# Side-chain choices in a minibinder against GspN

The target is general secretion pathway protein GspN from Burkholderiales.

Target sequence: MSGPLDLQLAEAEVLSLHAEGADWWLRLSTAWVRPGPQAPEGGWTHPLRLRLQQAQRLDPASSRPLPPGNGDWLGRLREARLGRPAAAAGGWRWQASLPLPGHVAGPLRLELDFAHGSVLHLHLAGLDCDWAGEAGLRPAWQC

Starting binder sequence: SRLAEYNFYAGLRQDHKERKRYLEGFAKKVPPDSAPGIAARKEIPRIDFIIADIGDVLAELAAAQ

Co-folded model of the target and the binder:
């Protein structure tokens, strides 16, 4: 049996982000999987679907709650990172990757910096990362 | 509405097709071993993946109607 792939969100293409009850659903076109035991050469994914559990939008500067807004949460991510609680109280330990497929237990912070300049900061109760349809990687050097 | 959503993604797909065409032209004008040339040539096949994936969204929206 295989372990999870090492998914990076930086440079992924966001196709949609919508709320459904308390959860937000993020659809990605393609994202990079780093080389590793399950994918020796890595590759660009088939579409992905992330469940952002009990998402709460935050002000990037103050971390205070904001309304969900009508922001332009589509397009190319320039950078992205996931914050998990630090072992010491009160802090966040940041990582650039997610398990695919996988679940990351909350509480979490998710920071999405779009290439067009918008930023989206979220507090999450948890995160599920999965294939949107057919699983698989596109060849890394398909040019 | 569903029609508005469909038209939005159809336009988005067209925008990516136009961006691809621009990058193809750009790549022809710069040295192939330059940093911008390499970046453009790597981006072009990724745009093709994005175009295909938007096509799937469009198919889903059409089927839901």

All structures and effects on binding described here are predictions, not measurements, and may be mistaken.

## The interface edge and positions beyond it

The first variant is E5R+P45V. Neither Glu5, on the binder's first helix, nor Pro45, on its second, has a steady contact with the target. The variant ranks better and becomes the current lead. Arg5 stays free, while Val45 rests against target Trp44. Binder Lys42 now reaches target Trp44 and Trp141, and binder Arg46 meets target Thr30. Valine plausibly supplies a nonpolar contact and a more regular helix, though the two mutations cannot be credited separately.

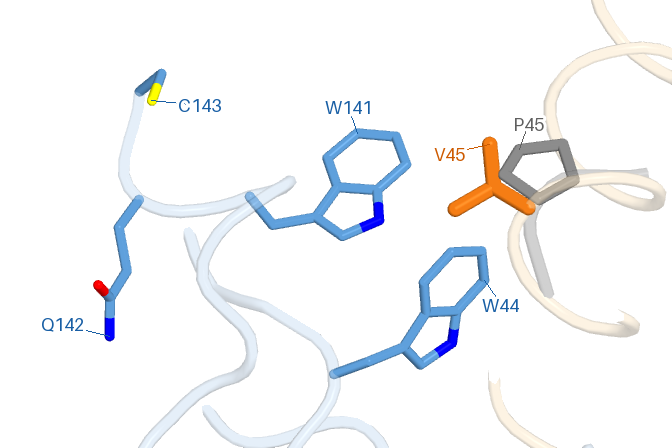
P45V beside target Trp44, Trp141, Gln142 and Cys143, with the old side chain gray, the new one orange and target residues blue. Dashes in these pictures mark polar contacts in a single prediction; a bond that most other predictions lack is treated as absent in the text.

K17Q replaces a first-helix lysine that has no lasting target partner. It ranks worse than the current lead. Glutamine finds no partner either, so the contacts do not explain the result.

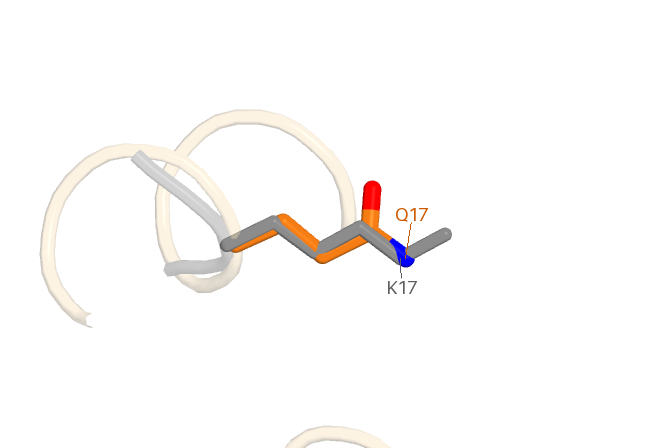
K17Q, with no target residue near enough to be drawn.

## The middle of the second helix

In F49L, the binder's Phe49, which lies against target Trp44 and Arg138, becomes leucine. The mutation is predicted to be harmful. Leucine keeps both neighbors and adds target Thr30, suggesting that a broad, flat ring fits here better than a branched chain.

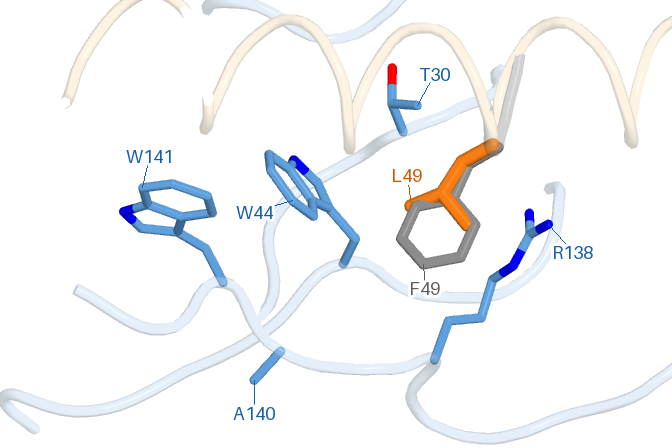
F49L among target Thr30, Trp44 and Arg138.

R46K alters the binder's Arg46, which hydrogen-bonds to the target's Glu11 backbone, forms a salt bridge with its Glu13, and touches its Thr30, Trp44 and like-charged Arg76. This variant ranks far worse. Lysine keeps the backbone bond but loses the salt bridge. Some contacts appear elsewhere, while binder Glu43 loses its bridge to target Arg76. Positive charge alone seems insufficient, probably because arginine's wide guanidinium group can serve several acceptors at once.

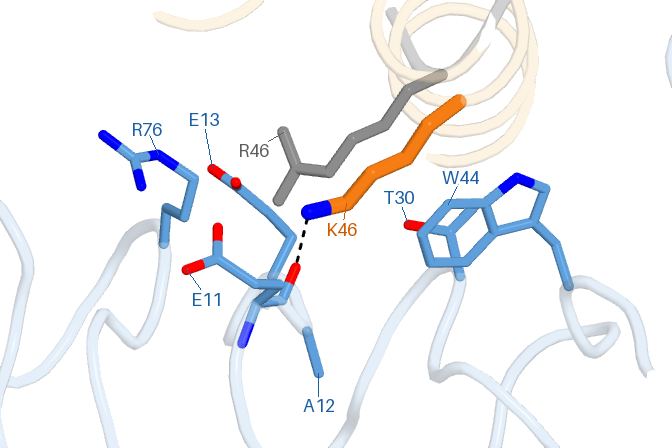
R46K near target Glu11, Glu13, Trp44 and Arg76.

R46N+E60S changes the same arginine along with binder Glu60, the salt-bridge partner of target Arg27. The pair is predicted to be very harmful. No reliable bound arrangement emerges, so the new contacts are unknown. Both replacements are shorter and neutral, and either lost salt bridge could contribute.

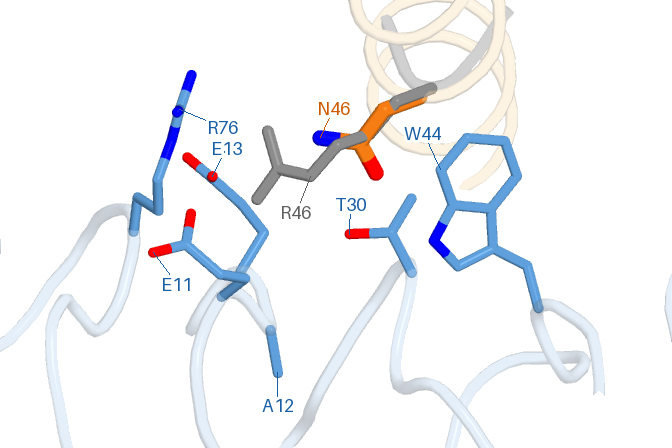
R46N overlaid on the earlier design's pose, near target Glu11, Glu13 and Arg76.

F49P puts proline in place of the binder ring that meets target Trp44 and Arg138. It ranks much worse, and the binder cannot be placed with confidence. Proline removes the aromatic surface and, lacking a backbone NH, probably also disturbs the middle of the helix.

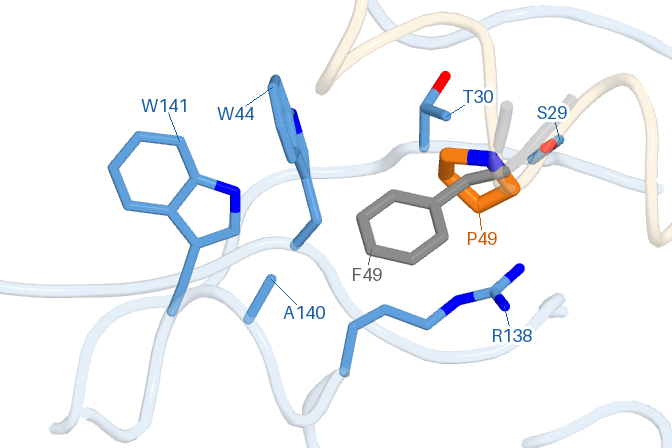
F49P superimposed on the earlier design's pose, beside target Thr30, Trp44 and Arg138.

F49V+D53E replaces that ring together with binder Asp53, which hydrogen-bonds to the target's Ser29, touches its Pro47 and pairs with its Arg138. The predicted harm is large. Val49 meets target Thr30 and Arg138 but misses Trp44. Glu53 lies against target Leu15, Ser29 and Pro47 without the hydrogen bond or salt bridge. Valine may be too small and glutamate too long, but their shares are unresolved.

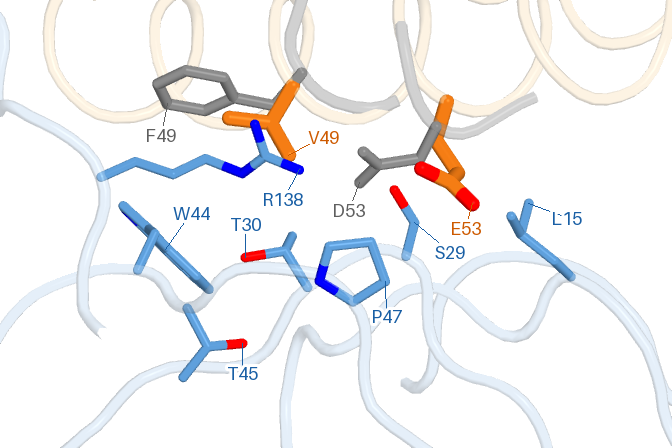
F49V+D53E with target Ser29, Thr30, Trp44, Pro47 and Arg138.

## The first helix and target Leu15

Y9F+E60D alters binder Tyr9, which hydrogen-bonds to the backbone of target Leu15, and binder Glu60, which pairs with target Arg27. The variant ranks far worse. Phe9 only grazes Leu15, Asp60 has no steady partner, and the bridge from binder Glu43 to target Arg76 disappears. Conservative as the mutations look, one removes a hydroxyl and the other shortens an acid's reach, and either may account for the drop.

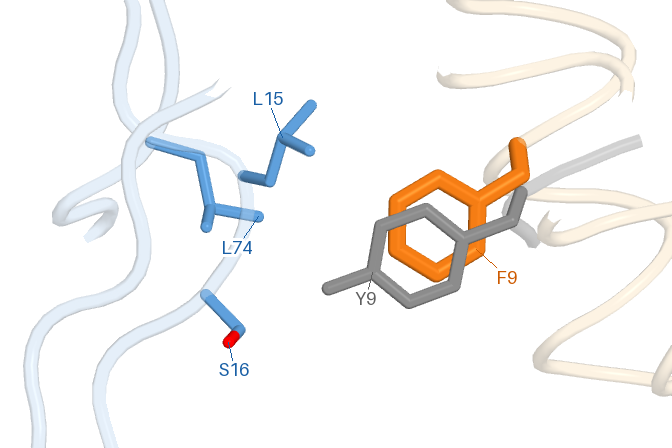
Y9F beside target Leu15, Ser16 and Leu74.

Y9R+F49Y changes the same tyrosine and the binder ring next to target Trp44 and Arg138. Together they are predicted to be harmful. Arg9 preserves the bond to target Leu15 and reaches Leu74, while Tyr49 adds a bond to the backbone of target Pro139. However, binder Lys42 and Val45 leave target Trp44, and binder Arg46 loses its bridge to target Glu13. These losses may outweigh the gains.

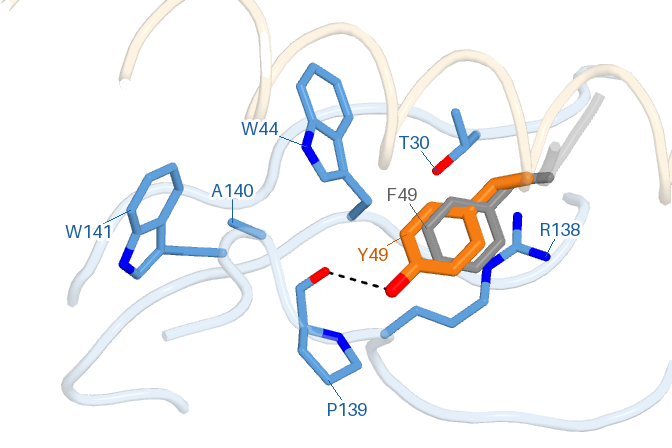
F49Y near target Trp44, Arg138 and Pro139.

D15S exchanges a first-helix aspartate that makes no consistent target contact. It ranks better and is carried forward, joining E5R+P45V in the current lead. Ser15 also stays clear of the target, but the second helix's contacts shift. Binder Lys42 gains target Trp32 and a backbone hydrogen bond with Trp44, and binder Arg46 adds a bond to the backbone of target Ala12. Meanwhile Lys42, Arg46 and Phe49 give up target Trp141, Thr30 and Arg138, respectively. The benefit appears indirect, and the contacts do not show how serine produces it.

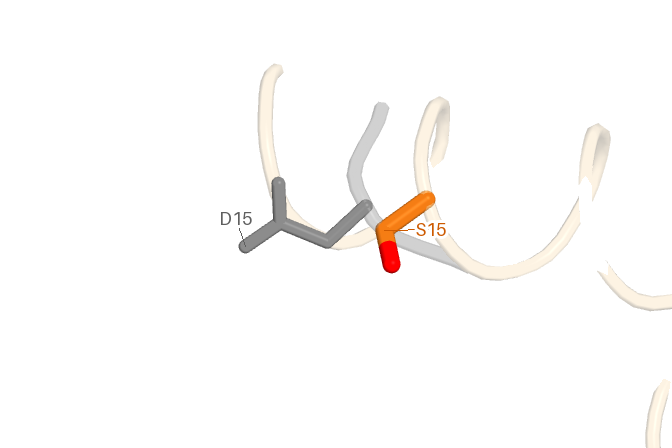
D15S, with no target residue within drawing distance.

## The surface around target Ser29 and Trp44

I50L swaps binder Ile50, which sits against target Glu13 and Ser29, for its isomer. The result ranks worse than the current lead. Leucine retains only Glu13. Although contacts form elsewhere, binder Lys42 and Arg46 lose their hydrogen bonds to target Trp44 and Glu11, respectively. Isoleucine's branch near the backbone may help seat the helix.

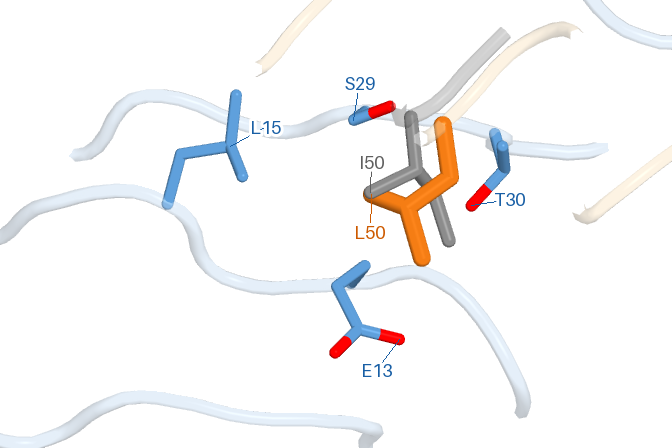
I50L among target Glu13, Leu15, Ser29 and Thr30.

R46K+F49M changes binder Arg46, now bonded to target Glu11, Ala12 and Glu13, and binder Phe49, now nestled among target Thr30, Trp44, Thr45, His46 and Gln142. This combination ranks far worse and yields no trustworthy complex. That agrees with the earlier R46K result, leaving methionine's own effect unknown.

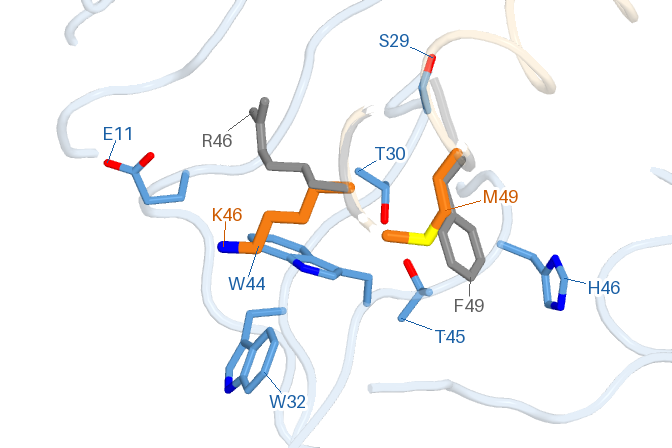
R46K+F49M laid over the earlier design's pose, with target Glu11, Thr30, Trp44 and His46.

D53N turns binder Asp53 into an amide. In the current lead, this aspartate bridges to the target's Arg27, hydrogen-bonds to its Ser29 and touches its Leu15 and Pro47. The mutation is predicted to be strongly harmful. Asparagine bonds to the backbones of target Ser29 and Thr45 but forms no salt bridge, and binder Tyr9 loses its bond to Leu15. Charge probably matters here, and the earlier glutamate variant suggests that length may too.

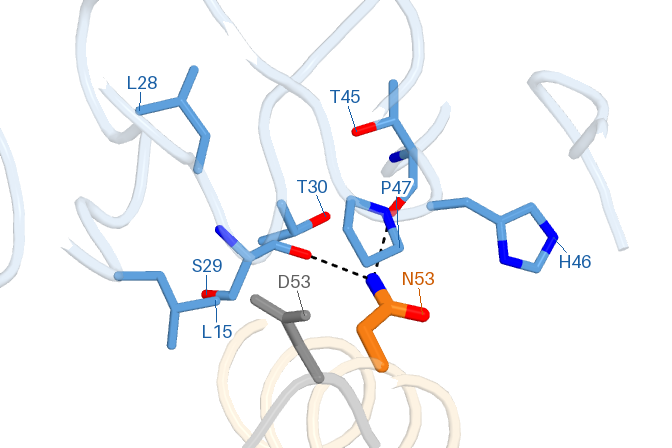
D53N beside target Ser29, Thr45, His46 and Pro47.

F49Y, this time alone, adds a hydroxyl to the binder ring enclosed by target Thr30, Trp44, Thr45, His46 and Gln142. It ranks much worse. Tyrosine keeps Trp44 and hydrogen-bonds to target Gln142 and the Pro139 backbone, but leaves Thr30, Thr45 and His46. Binder Lys42 also parts from target Trp32 and Trp44. Satisfying the hydroxyl apparently pulls the ring out of place, so new hydrogen bonds need not mean a better fit.

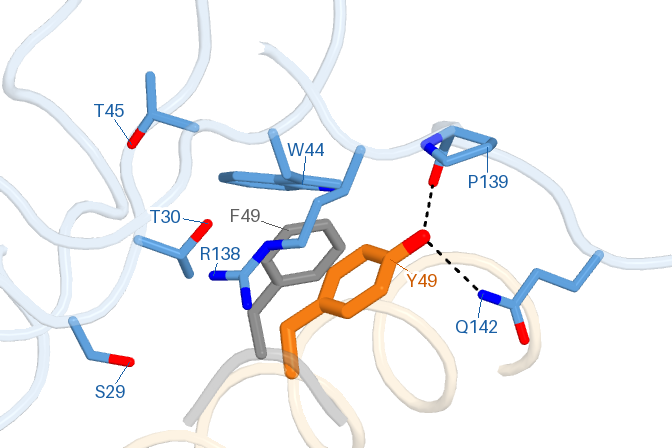
F49Y with target Trp44, Arg138, Pro139 and Gln142.

E43A+F49A trims that ring and binder Glu43, the salt-bridge partner of target Arg76, to methyl groups. The predicted effect is very harmful, and the binder's placement becomes uncertain. Alanine suits a helix, so missing side-chain interactions are a likelier cause than a damaged fold.

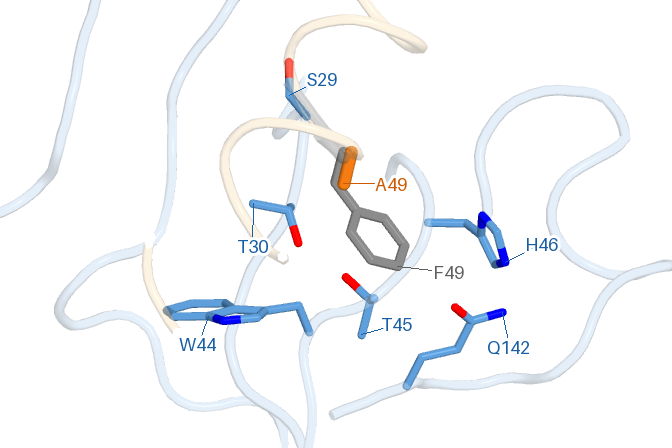
F49A mapped onto the earlier design's pose, among target Thr30, Trp44, His46 and Gln142.

E43P+D53P substitutes prolines for the binder acids that pair with target Arg76 and Arg27. The variant ranks far worse, with no dependable model of the complex. Both charges are gone and the second helix probably distorts, effects that cannot be separated here.

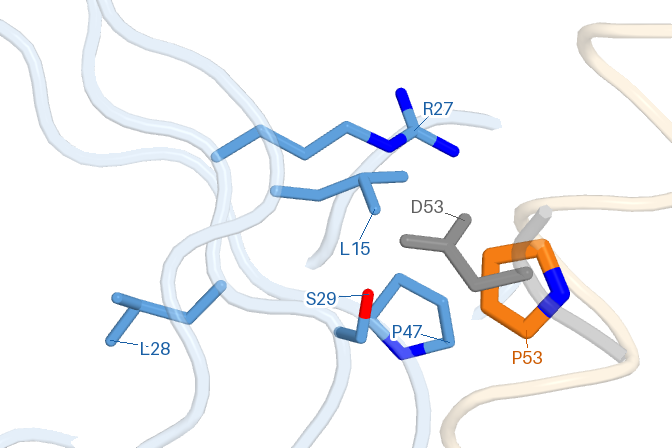
D53P set on the earlier design's pose, near target Leu15, Arg27, Ser29 and Pro47.

## Contacts with target Leu74, Trp44 and Glu13

F8Y+V45D alters binder Phe8, which leans on target Leu74, and binder Val45, which touches target Trp44 and Cys143. Substantial harm is predicted. Tyr8 keeps Leu74, whereas Asp45 merely brushes target Trp44, Ala140 and Trp141. Binder Glu43 loses target Arg76 and approaches the target's like-charged Glu11. A carboxylate facing a nonpolar patch is the likelier culprit, although F8Y is not tested alone.

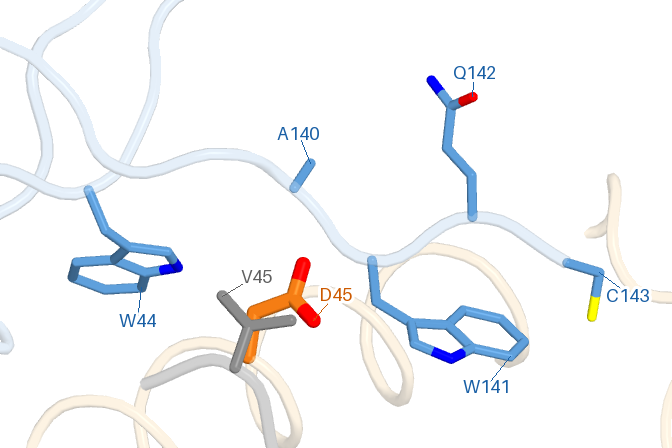
V45D beside target Trp44, Ala140, Trp141 and Cys143.

F49S+I50R replaces the binder's ring at target Trp44 and its isoleucine over target Glu13 and Ser29. It ranks much worse, and no clear binding mode is predicted. Arginine could in principle pair with Glu13, but making both positions polar probably dismantles the nonpolar center of the interface.

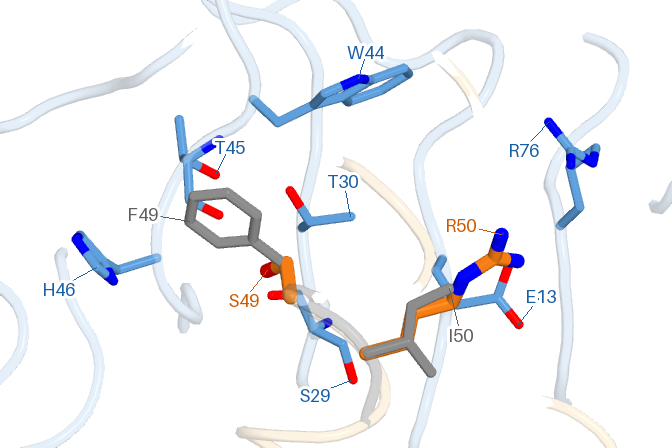
F49S+I50R overlaid on the earlier design's pose, with target Glu13, Ser29, Thr30 and Trp44.

H16P changes a first-helix histidine that only skims target Glu13. This variant ranks far worse. Pro16 has no steady target contact, and binder Ile50 loses target Ser29. Such small contact changes hardly explain so large a drop, which more likely reflects proline disrupting the first helix.

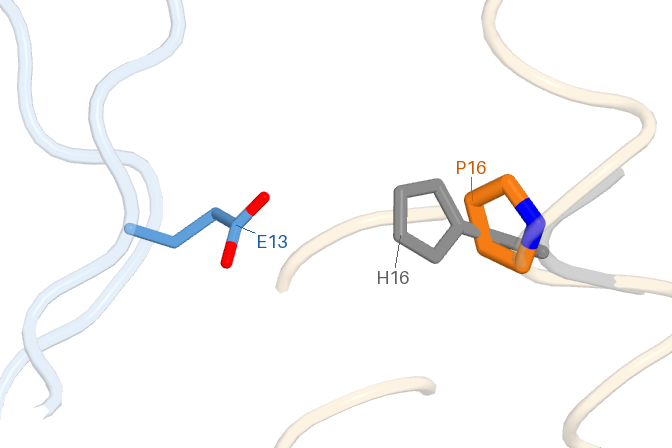
H16P near target Glu13.

## The interface as a whole

The best design carries E5R+D15S+P45V. It ranks far better than the starting binder, and its interface is predicted with confidence.

Final binder sequence: SRLARYNFYAGLRQSHKERKRYLEGFAKKVPPDSAPGIAARKEIVRIDFIIADIGDVLAELAAAQ

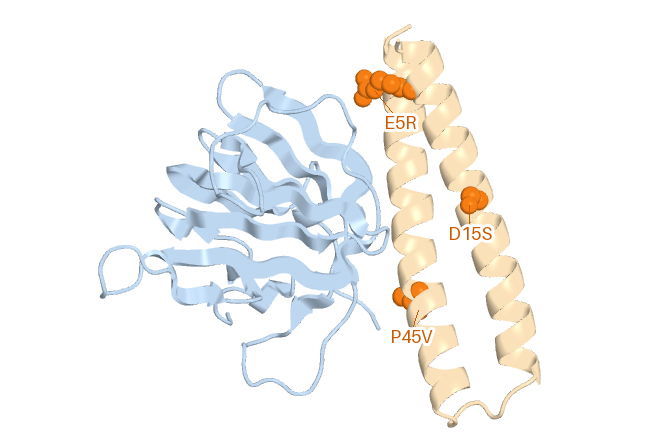
The final complex, with the target pale blue, the binder pale orange and side chains that differ from the start as orange spheres.

The predictions favor a binder whose second helix carries most of the interface. Position 46 calls for arginine, to engage target Glu13 and the backbone of Glu11 and Ala12. Position 49 calls for phenylalanine beside target Trp44, with both leucine and tyrosine faring worse. Isoleucine is preferred at 50, and aspartate at 53, where it meets target Arg27 and Ser29.

Support for the surrounding positions is less direct, coming from combined mutations or modelled contacts. It favors a nonpolar residue such as valine at 45, lysine at 42 against the target's tryptophans, and glutamate at 43 opposite target Arg76. On the first helix, Tyr9 bonds to the backbone of target Leu15 and Phe8 covers target Leu74.

The predictions disfavor proline within either helix, polar replacements in the nonpolar center, and seemingly conservative swaps that alter the reach, shape or charge of a central side chain. Positions outside the interface also deserve attention, since mutations there can move the ranking in either direction.